Designing a nanobody against a Pseudomonas DUF5625 protein

The target, a DUF5625 family protein from the Pseudomonas syringae group: MINLTIEDDDSYAVQLDYPYVEGDSSGRKKIWVAAGGDVQKASGHWEATGAPFDIETIVLDAQSGVEIHHSSVAHPKLTSWGSGALRAEVSRLRLKEGNYKVLVRRIGSAGDLVGVKVNVSVVKAYHGK

The starting nanobody: QVQLQESGGGLVQAGGSLRLSCAASGGTISEYTMAWFRQAPGKAREFAAGIDGILEITDYEDSVKGRFTISRDNAKNTMYLQMNSLKPEDTAVYYCAATRRVPLYGLPRQELYDYWGKGTQVTVSS

Computed backbone of the complex, before any changes:
């Protein structure tokens, strides 16, 4: 659960962060594979299987406790990387200025991600897609 | 923010070779997926070659496969495009490009790349 304060009305992304040691390309690649990151098959076709689990995201208004957002994503795919983390956007929503509680639940096995310390963060959504 | 600067373009006879360089500053190239695009006169900009930042897998447009080789030297923070057996239809402005976004549909998509160099002219004479 994350306590979230929003200062600006905007679109926000809820994302998983899979930390890696900067400079450790081998370790980064292992986490990439464990999270089902995009790979090129023998045919030349690129394919991503995503994480071995599903993610449920619930956002509540912190004052009223009213549920304002509920979503799930099967096998979340990696969306970006850099600065010490691989990242998977698991939900996107518009939020007004205010205080919220964000609940993120893993449904299913961690698979080869066992032992990876997965974090959750909320950032302004990337508008360039 | 990474900044990219191409060099090594010029005039070459058909059948000749050139090596393009893309020097990066303000970022480390091993933290990016990178590519070369080219734009011939009167044509849309098109993918030539790319290298995935995580897997370091390369991809090439069919028309350059076997003649062009993309590579990186992480110690010099520079990406290269070795262009052999050049043809007049290879005449174009060549751009290097970089991204930290995951290439869900492969490397050729222009909209994947957030950072672009200014380009270098390659002219292949008959």
């Amino acid at each position: 659960m994350i306590n979230l304060t929003i200062e600006d009305d905007d679109s926000y992304a809820v994302q998983l962060d899979y930390p890696y040691v900067e400079g450790d390309s081998s370790g980064r690649k292992k986490i990439w594979v464990a999270a089902g990151g995009d790979v090129q098959k023998a045919s030349g076709h690129w394919e991503a299987t995503g994480a071995p689990f599903d993610i449920e995201t619930i956002v509540l208004d912190a004052q009223s406790g009213v549920e304002i957002h509920h979503s799930s994503v099967a096998h979340p795919k990696l969306t970006s990387w850099g600065s010490g983390a691989l990242r998977a956007e698991v939900s996107r929503l518009r939020l007004k200025e205010g205080n919220y509680k964000v609940l993120v639940r893993r449904i299913g096995s961690a698979g080869d991600l066992v032992g990876v310390k997965v974090n959750v963060s909320v950032v302004k959504a990337y508008h360039g897609k | 923010q990474v900044q990219l600067q191409e060099s090594g373009g010029g005039l070459v006879q058909a059948g000749g070779s050139l090596r393009l360089s893309c020097a990066a500053s303000g970022g480390t190239i091993s933290e990016y997926t990178m590519a070369w695009f080219r734009q011939a006169p009167g044509k849309a900009r098109e993918f030539a070659a790319g290298i995935d930042g995580i897997l370091e897998i390369t991809d090439y447009e069919d028309s350059v496969k076997g003649r062009f080789t993309i590579s990186r030297d992480n110690a010099k923070n520079t990406m290269y495009l070795q262009m052999n057996s050049l043809k007049p239809e290879d005449t174009a402005v060549y751009y290097c490009a970089a991204t930290r976004r995951v290439p869900l549909y492969g490397l050729p998509r222009q909209e994947l790349y957030d950072y672009w160099g200014k380009g270098t002219q390659v002219t292949v004479s008959s």

The target site includes helix residues R28, K29 and W32, strand residues Q40, W46 and T79 to G82, and loop residues D38 and K129. All structures and binding outcomes here are computed predictions, not laboratory measurements. Numbering is sequential along each chain, with no antibody scheme. Mutations are always in the nanobody, and each mutant is built on and compared with the current lead, initially the starting sequence.

Q: E31 forms a salt bridge with target R28 and contacts Y20 and W81. V102 rests against target W32 and L78 to S80, while P103 grazes target D38. What is the predicted effect of E31T, V102S and P103L on binding?

A: Strongly negative. The mutant has no reliable placement. Threonine cannot form the salt bridge, and serine may be too polar beside target W32.

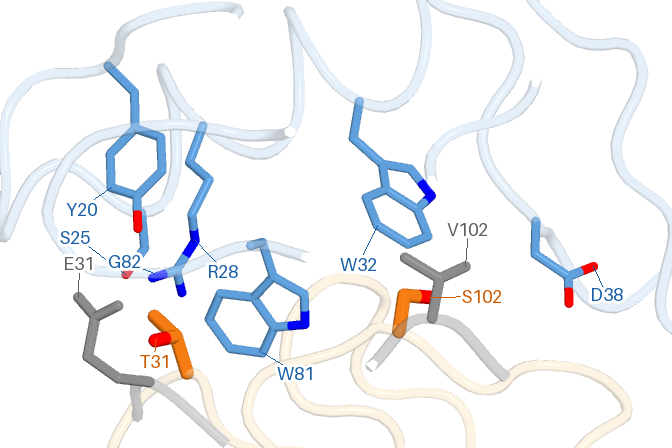
V102S and E31T, overlaid on the lead's pose near target R28, W32 and W81, with old side chains gray, new ones orange and target residues blue. Throughout, dashed lines are the polar contacts of just the one model drawn; the text goes by what most predictions agree on, which may be fewer bonds.

Q: R101 lies against target Y126 and K129, L107 against target W46, and D114 makes no lasting contact. Are R101K, L107I and D114F predicted to help, hinder or do neither?

A: They hinder, leaving the binding position uncertain. The substitutions at 101 and 107 are conservative, so the contacts offer no clear explanation.

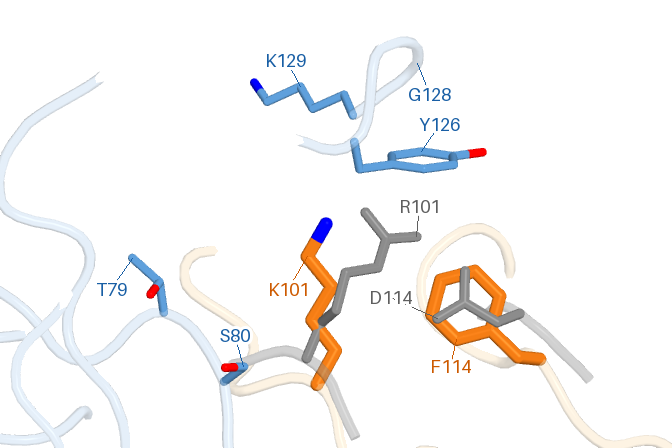
R101K and D114F, with target Y126 and K129.

Q: The S30 backbone hydrogen-bonds to target R28, E31 pairs with that arginine, and G53 brushes target R28 and W81. Is the S30W, E31T, G53D mutant predicted to bind more strongly than the current lead?

A: No, far more weakly, with no dependable pose. The salt bridge is again removed, and aspartate may not fit where glycine sat.

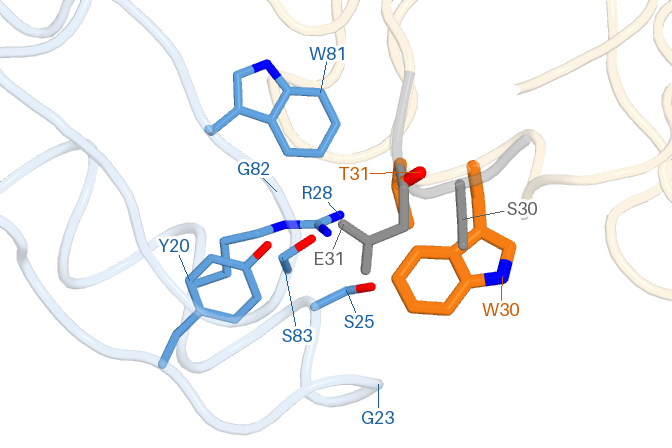
E31T and S30W, overlaid on the lead's pose near target Y20, R28 and W81.

Q: G53 sits near target W81, R101 meets target Y126 and K129, and Y105 skims target D38. How do G53E, R101A and Y105F affect predicted binding?

A: Very negatively, and the complex is unresolved. Alanine lacks arginine's reach, and glutamate may crowd position 53, though neither effect is isolated.

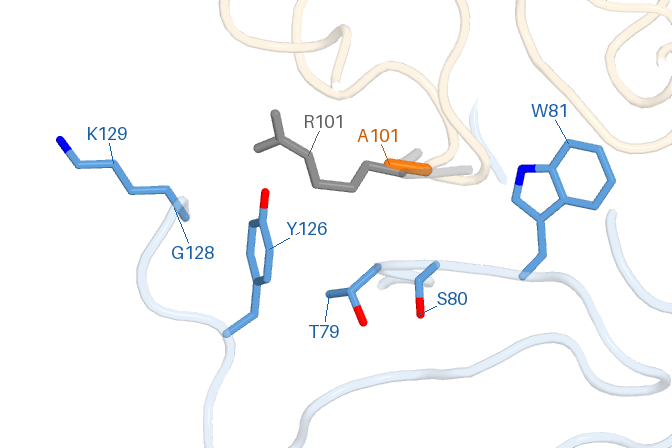
R101A, overlaid on the lead's pose near target Y126 and K129.

Q: S30 bonds to target R28, D59 lightly touches target Q40 and W46, and L107 leans on that tryptophan. What is the computed verdict on S30K, D59A and L107F?

A: A major hindrance. No convincing pose emerges. Lysine adds positive charge near target R28 and K29, a plausible source of repulsion, and phenylalanine may fit poorly against W46.

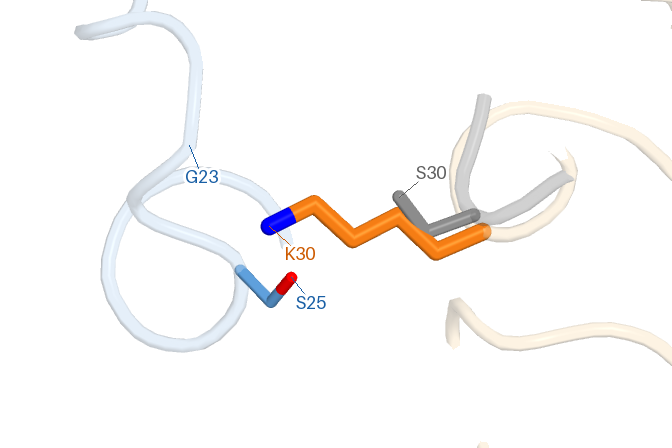
S30K, overlaid on the lead's pose near target G23 and S25.

Q: R100 pairs backbones with target W81, lies along it and G82, and hydrogen-bonds to S83. Y32 only grazes target W81, and P103 target D38. Is the Y32N, R100G, P103T mutant a stronger predicted binder?

A: No, much weaker, and its placement is doubtful. Glycine removes the side-chain packing and may leave the backbone too flexible to pair well.

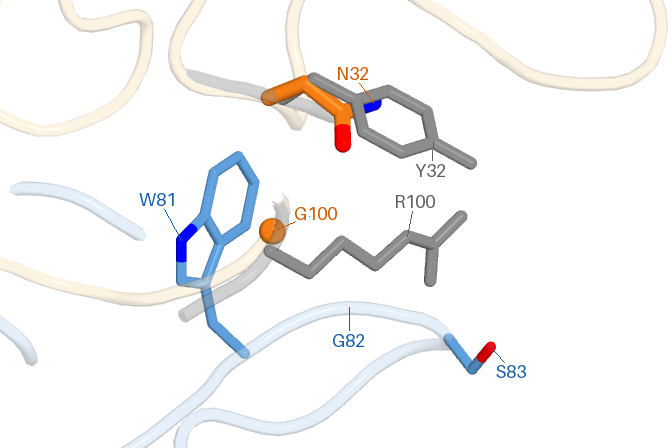
R100G and Y32N, overlaid on the lead's pose near target W81, G82 and S83.

Q: E31 pairs with target R28, I57 nestles against target Q40 and W46, and V102 against target W32 and L78. What is the modelled effect of E31T, I57N and V102R?

A: Strongly negative, with no trustworthy pose. Besides the missing salt bridge, a long, charged arginine probably suits the largely nonpolar spot at 102 badly.

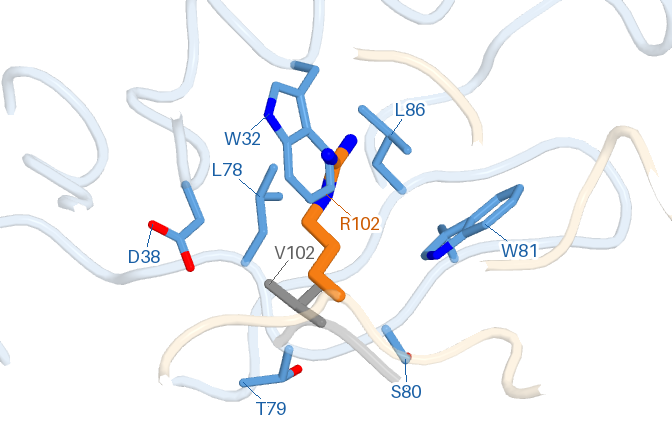
V102R, overlaid on the lead's pose near target W32, L78 and W81.

Q: I57 contacts target Q40 and W46, whereas M34 and D114 have no steady partner. Do M34I, I57Y and D114N help or hinder predicted binding?

A: They hinder it, and the mutant cannot be placed securely. Tyrosine may be too large beside target W46, although M34I could instead disturb the nanobody's own core.

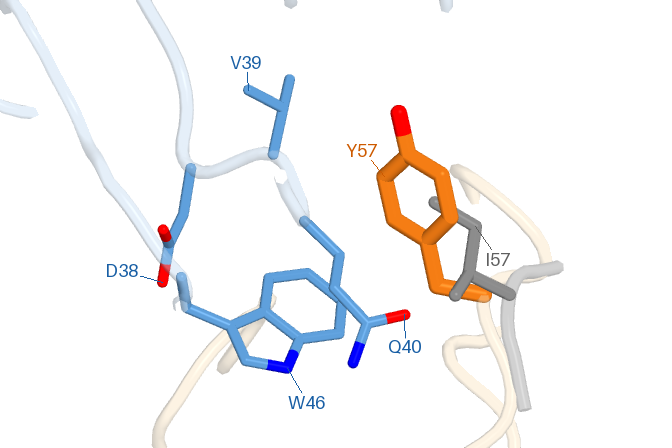
I57Y, overlaid on the lead's pose near target Q40 and W46.

Q: D52 rests on target W46, G53 brushes target R28 and W81, and D114 has no regular contact. Is the D52S, G53H, D114S mutant expected to bind more strongly?

A: No, far more weakly. Its position is unsettled. Serine offers the tryptophan less surface, and histidine may need more room than position 53 has.

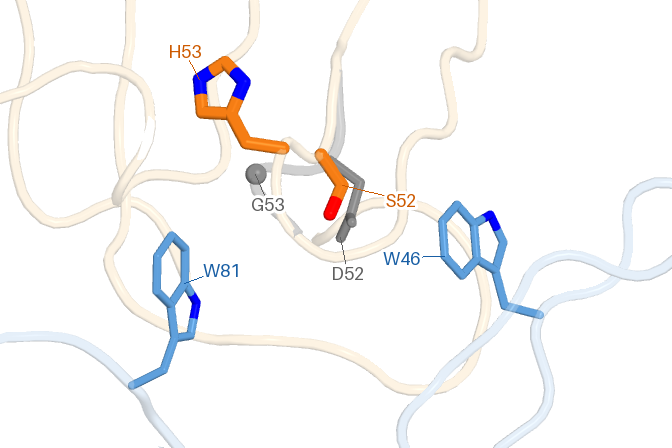
G53H and D52S, overlaid on the lead's pose near target W46 and W81.

Q: E31 engages target R28 and Y20, T58 skims target Q40, and R100 runs along target W81 to S83. What do E31W, T58H and R100Y do to predicted binding?

A: They harm it greatly, and no clear pose remains. Aromatic rings replace two charged side chains, and their packing probably cannot make up for the lost polar contacts.

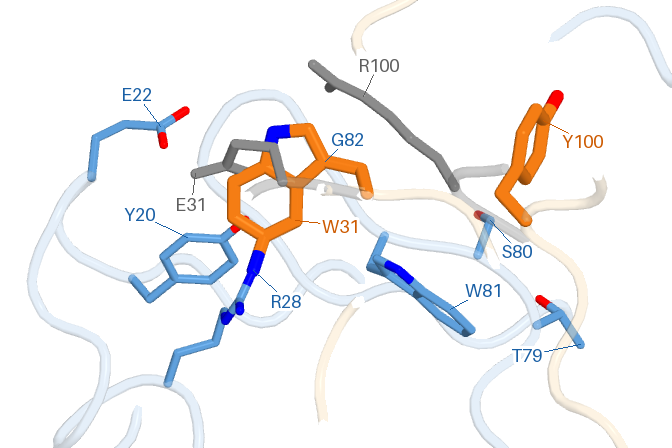
E31W and R100Y, with target Y20, R28 and W81.

Q: D52 touches target W46, G53 lies near target R28 and W81, and D114 lacks a steady partner. What is the predicted verdict on D52T, G53R and D114S?

A: A large hindrance, without a credible pose. Acidic and basic replacements at 53 have now both fared poorly, suggesting a problem of space or backbone shape more than charge.

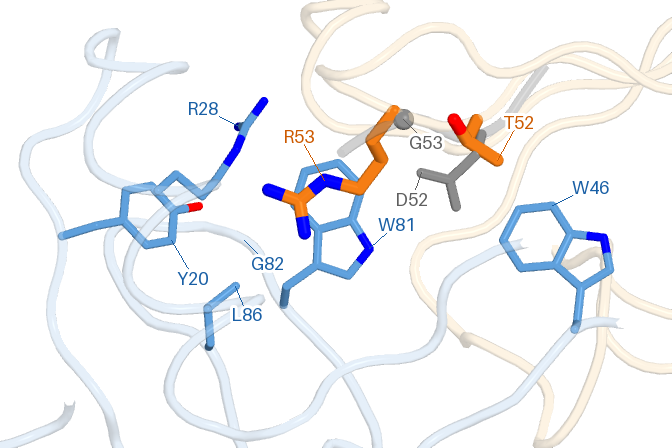
G53R and D52T, overlaid on the lead's pose near target R28, W46 and W81.

Q: V102 sits against target W32 and L78 to S80 and pairs backbones with T79. P103 and L104 just reach target D38. Is the V102A, P103A, L104G mutant a stronger predicted binder?

A: Yes, much stronger, and it becomes the current lead. A102 keeps valine's contacts except target S80, A103 still grazes target D38, and the G104 backbone now hydrogen-bonds to that aspartate. Elsewhere, L55 gains packing on target W46 and D59 a hydrogen bond to target Q40. A slimmer, more flexible CDR3 loop may settle closer, though no single mutation can be credited.

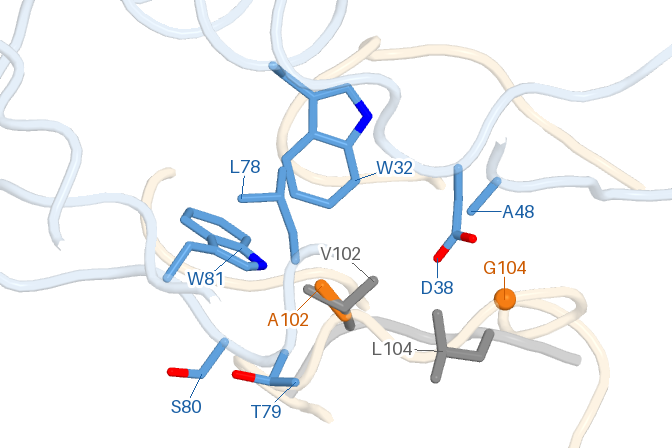
V102A and L104G, with target W32, D38, L78 and T79.

Q: In this lead, the S30 and G53 backbones both hydrogen-bond to target R28, and P108 rests on target W46. What is the predicted effect of S30T, G53D and P108L?

A: Strongly negative, with no reliable pose. Aspartate might seem a good partner for the arginine, but a side chain at 53 may displace the backbone that bonds to it.

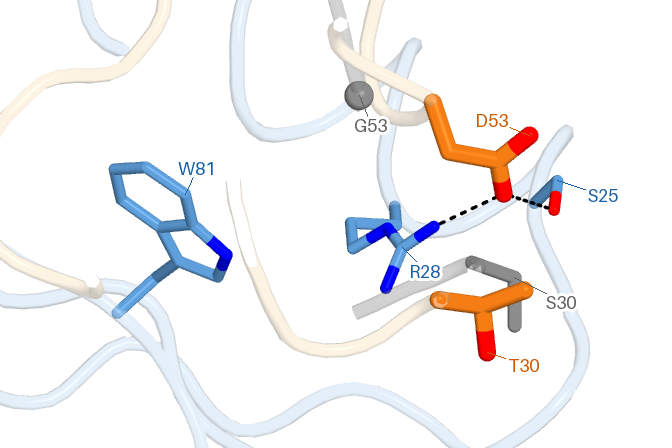
G53D and S30T, with target S25, R28 and W81.

Q: G53 bonds to target R28, I54 tucks among target R28, K29, W32 and W81, and G104 bonds to target D38. Are G53I, I54T and G104I a predicted help or hindrance?

A: A severe hindrance, leaving the arrangement uncertain. Threonine probably fills the hydrophobic pocket less well, while branched isoleucines could strain the loops at both glycine positions.

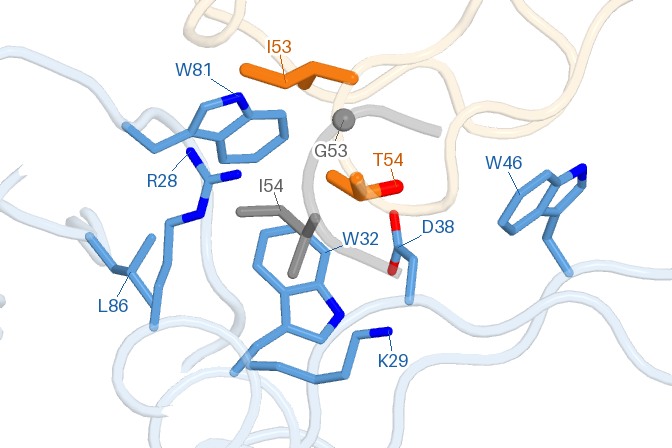
I54T and G53I, with target R28, K29, W32 and W81.

Q: E56 grazes target S25, while I57 and P108 both lie on target W46. Is the E56N, I57T, P108K mutant predicted to bind more strongly than the current lead?

A: Yes, stronger, and all three mutations carry forward. T57 packs against target Q40 and W46, but N56 and K108 make no lasting contact. New backbone hydrogen bonds join E31 to target W81 and A103 to target D38, while R100 loses a bond to target W81. L55 shifts from target W46 to W32, which A102 leaves. The gain may reflect this resettling of the loops, since the mutated side chains explain little.

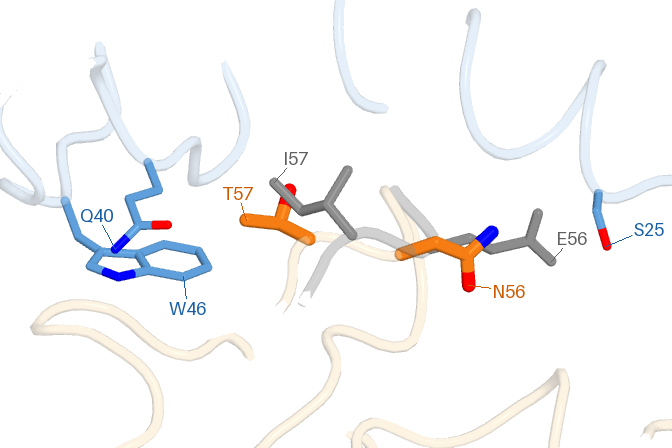
I57T and E56N, with target S25, Q40 and W46.

Q: E31 bonds to target Y20, R28 and W81, D52 rests on target W46, and N56 has no steady partner. How do E31D, D52L and N56E affect predicted binding?

A: Positively, making this the current lead. D31 gives up target Y20 but keeps the R28 salt bridge and the backbone bond to W81. L52 packs on both target W32 and W46, and the restored E56 forms a salt bridge with target K29. D59 gains a hydrogen bond to target W46, while G53 loses its bond to target R28, and T57 and A102 stop packing on target Q40 and T79, respectively. Leucine between aromatic rings and an added charge pair plausibly outweigh the losses.

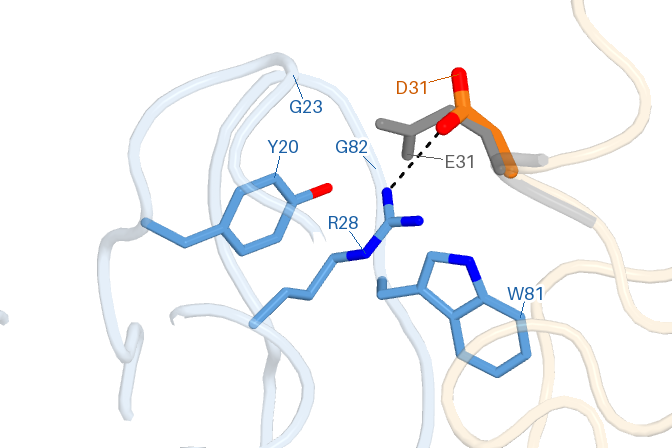
E31D, with target Y20, R28 and W81.

Q: G53 brushes target W81, D59 hydrogen-bonds to target Q40 and W46, and G106 skims target D38 and W46. What is the computed verdict on G53W, D59Q and G106F?

A: A large hindrance, with no convincing pose. Bulky rings replacing glycines probably crowd the interface, and glutamine may not reproduce aspartate's hydrogen bonds.

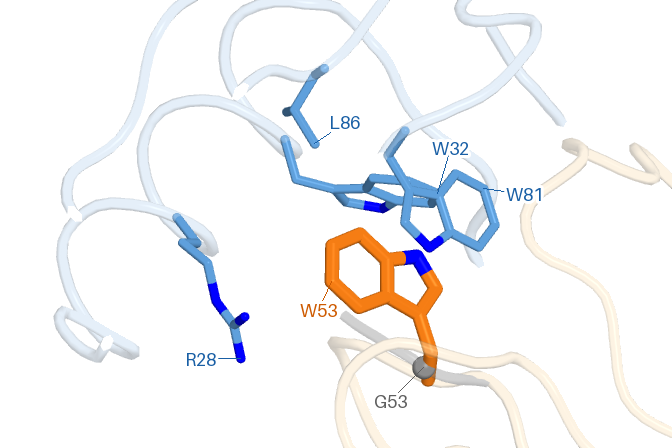
G53W, with target R28, W32 and W81.

The best design overall carries E31D, D52L, I57T, V102A, P103A, L104G and P108K. Its interface is confidently modelled, and its predicted binding is far better than the starting nanobody's.

Its sequence: QVQLQESGGGLVQAGGSLRLSCAASGGTISDYTMAWFRQAPGKAREFAAGILGILETTDYEDSVKGRFTISRDNAKNTMYLQMNSLKPEDTAVYYCAATRRAAGYGLKRQELYDYWGKGTQVTVSS

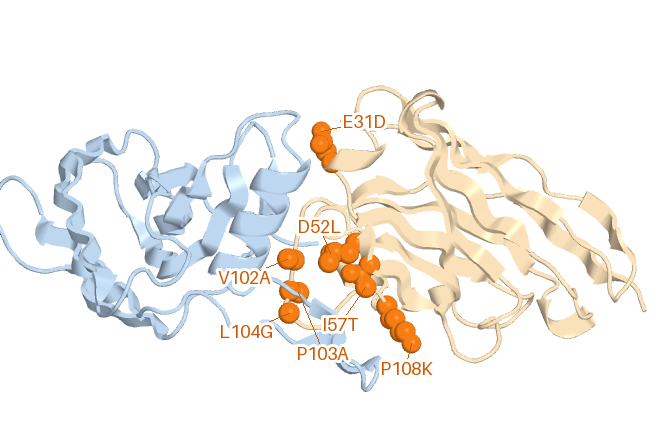
The final complex, with the target pale blue, the nanobody pale orange and side chains differing from the start as orange spheres.

For this target, the predictions favor aliphatic side chains against the tryptophans: nanobody L52, I54 and L55 around target W32, with I54 also reaching W81, and nanobody L52 and L107 on target W46. They favor acidic residues at nanobody 31 and 56, facing target R28 and K29, and aspartate at 59 to hydrogen-bond with target Q40 and W46. Backbone bonds complete the interface, joining nanobody S30 to target R28, R100 to target W81, A102 to target T79 and G104 to target D38. Small residues at 102 to 104 appear to suit that close approach.

The predictions argue against replacing nanobody G53, removing the charge at 31, putting polar residues at 102, or forcing aromatic rings into these loops. Because every mutant combines several mutations, each of these preferences remains an inference.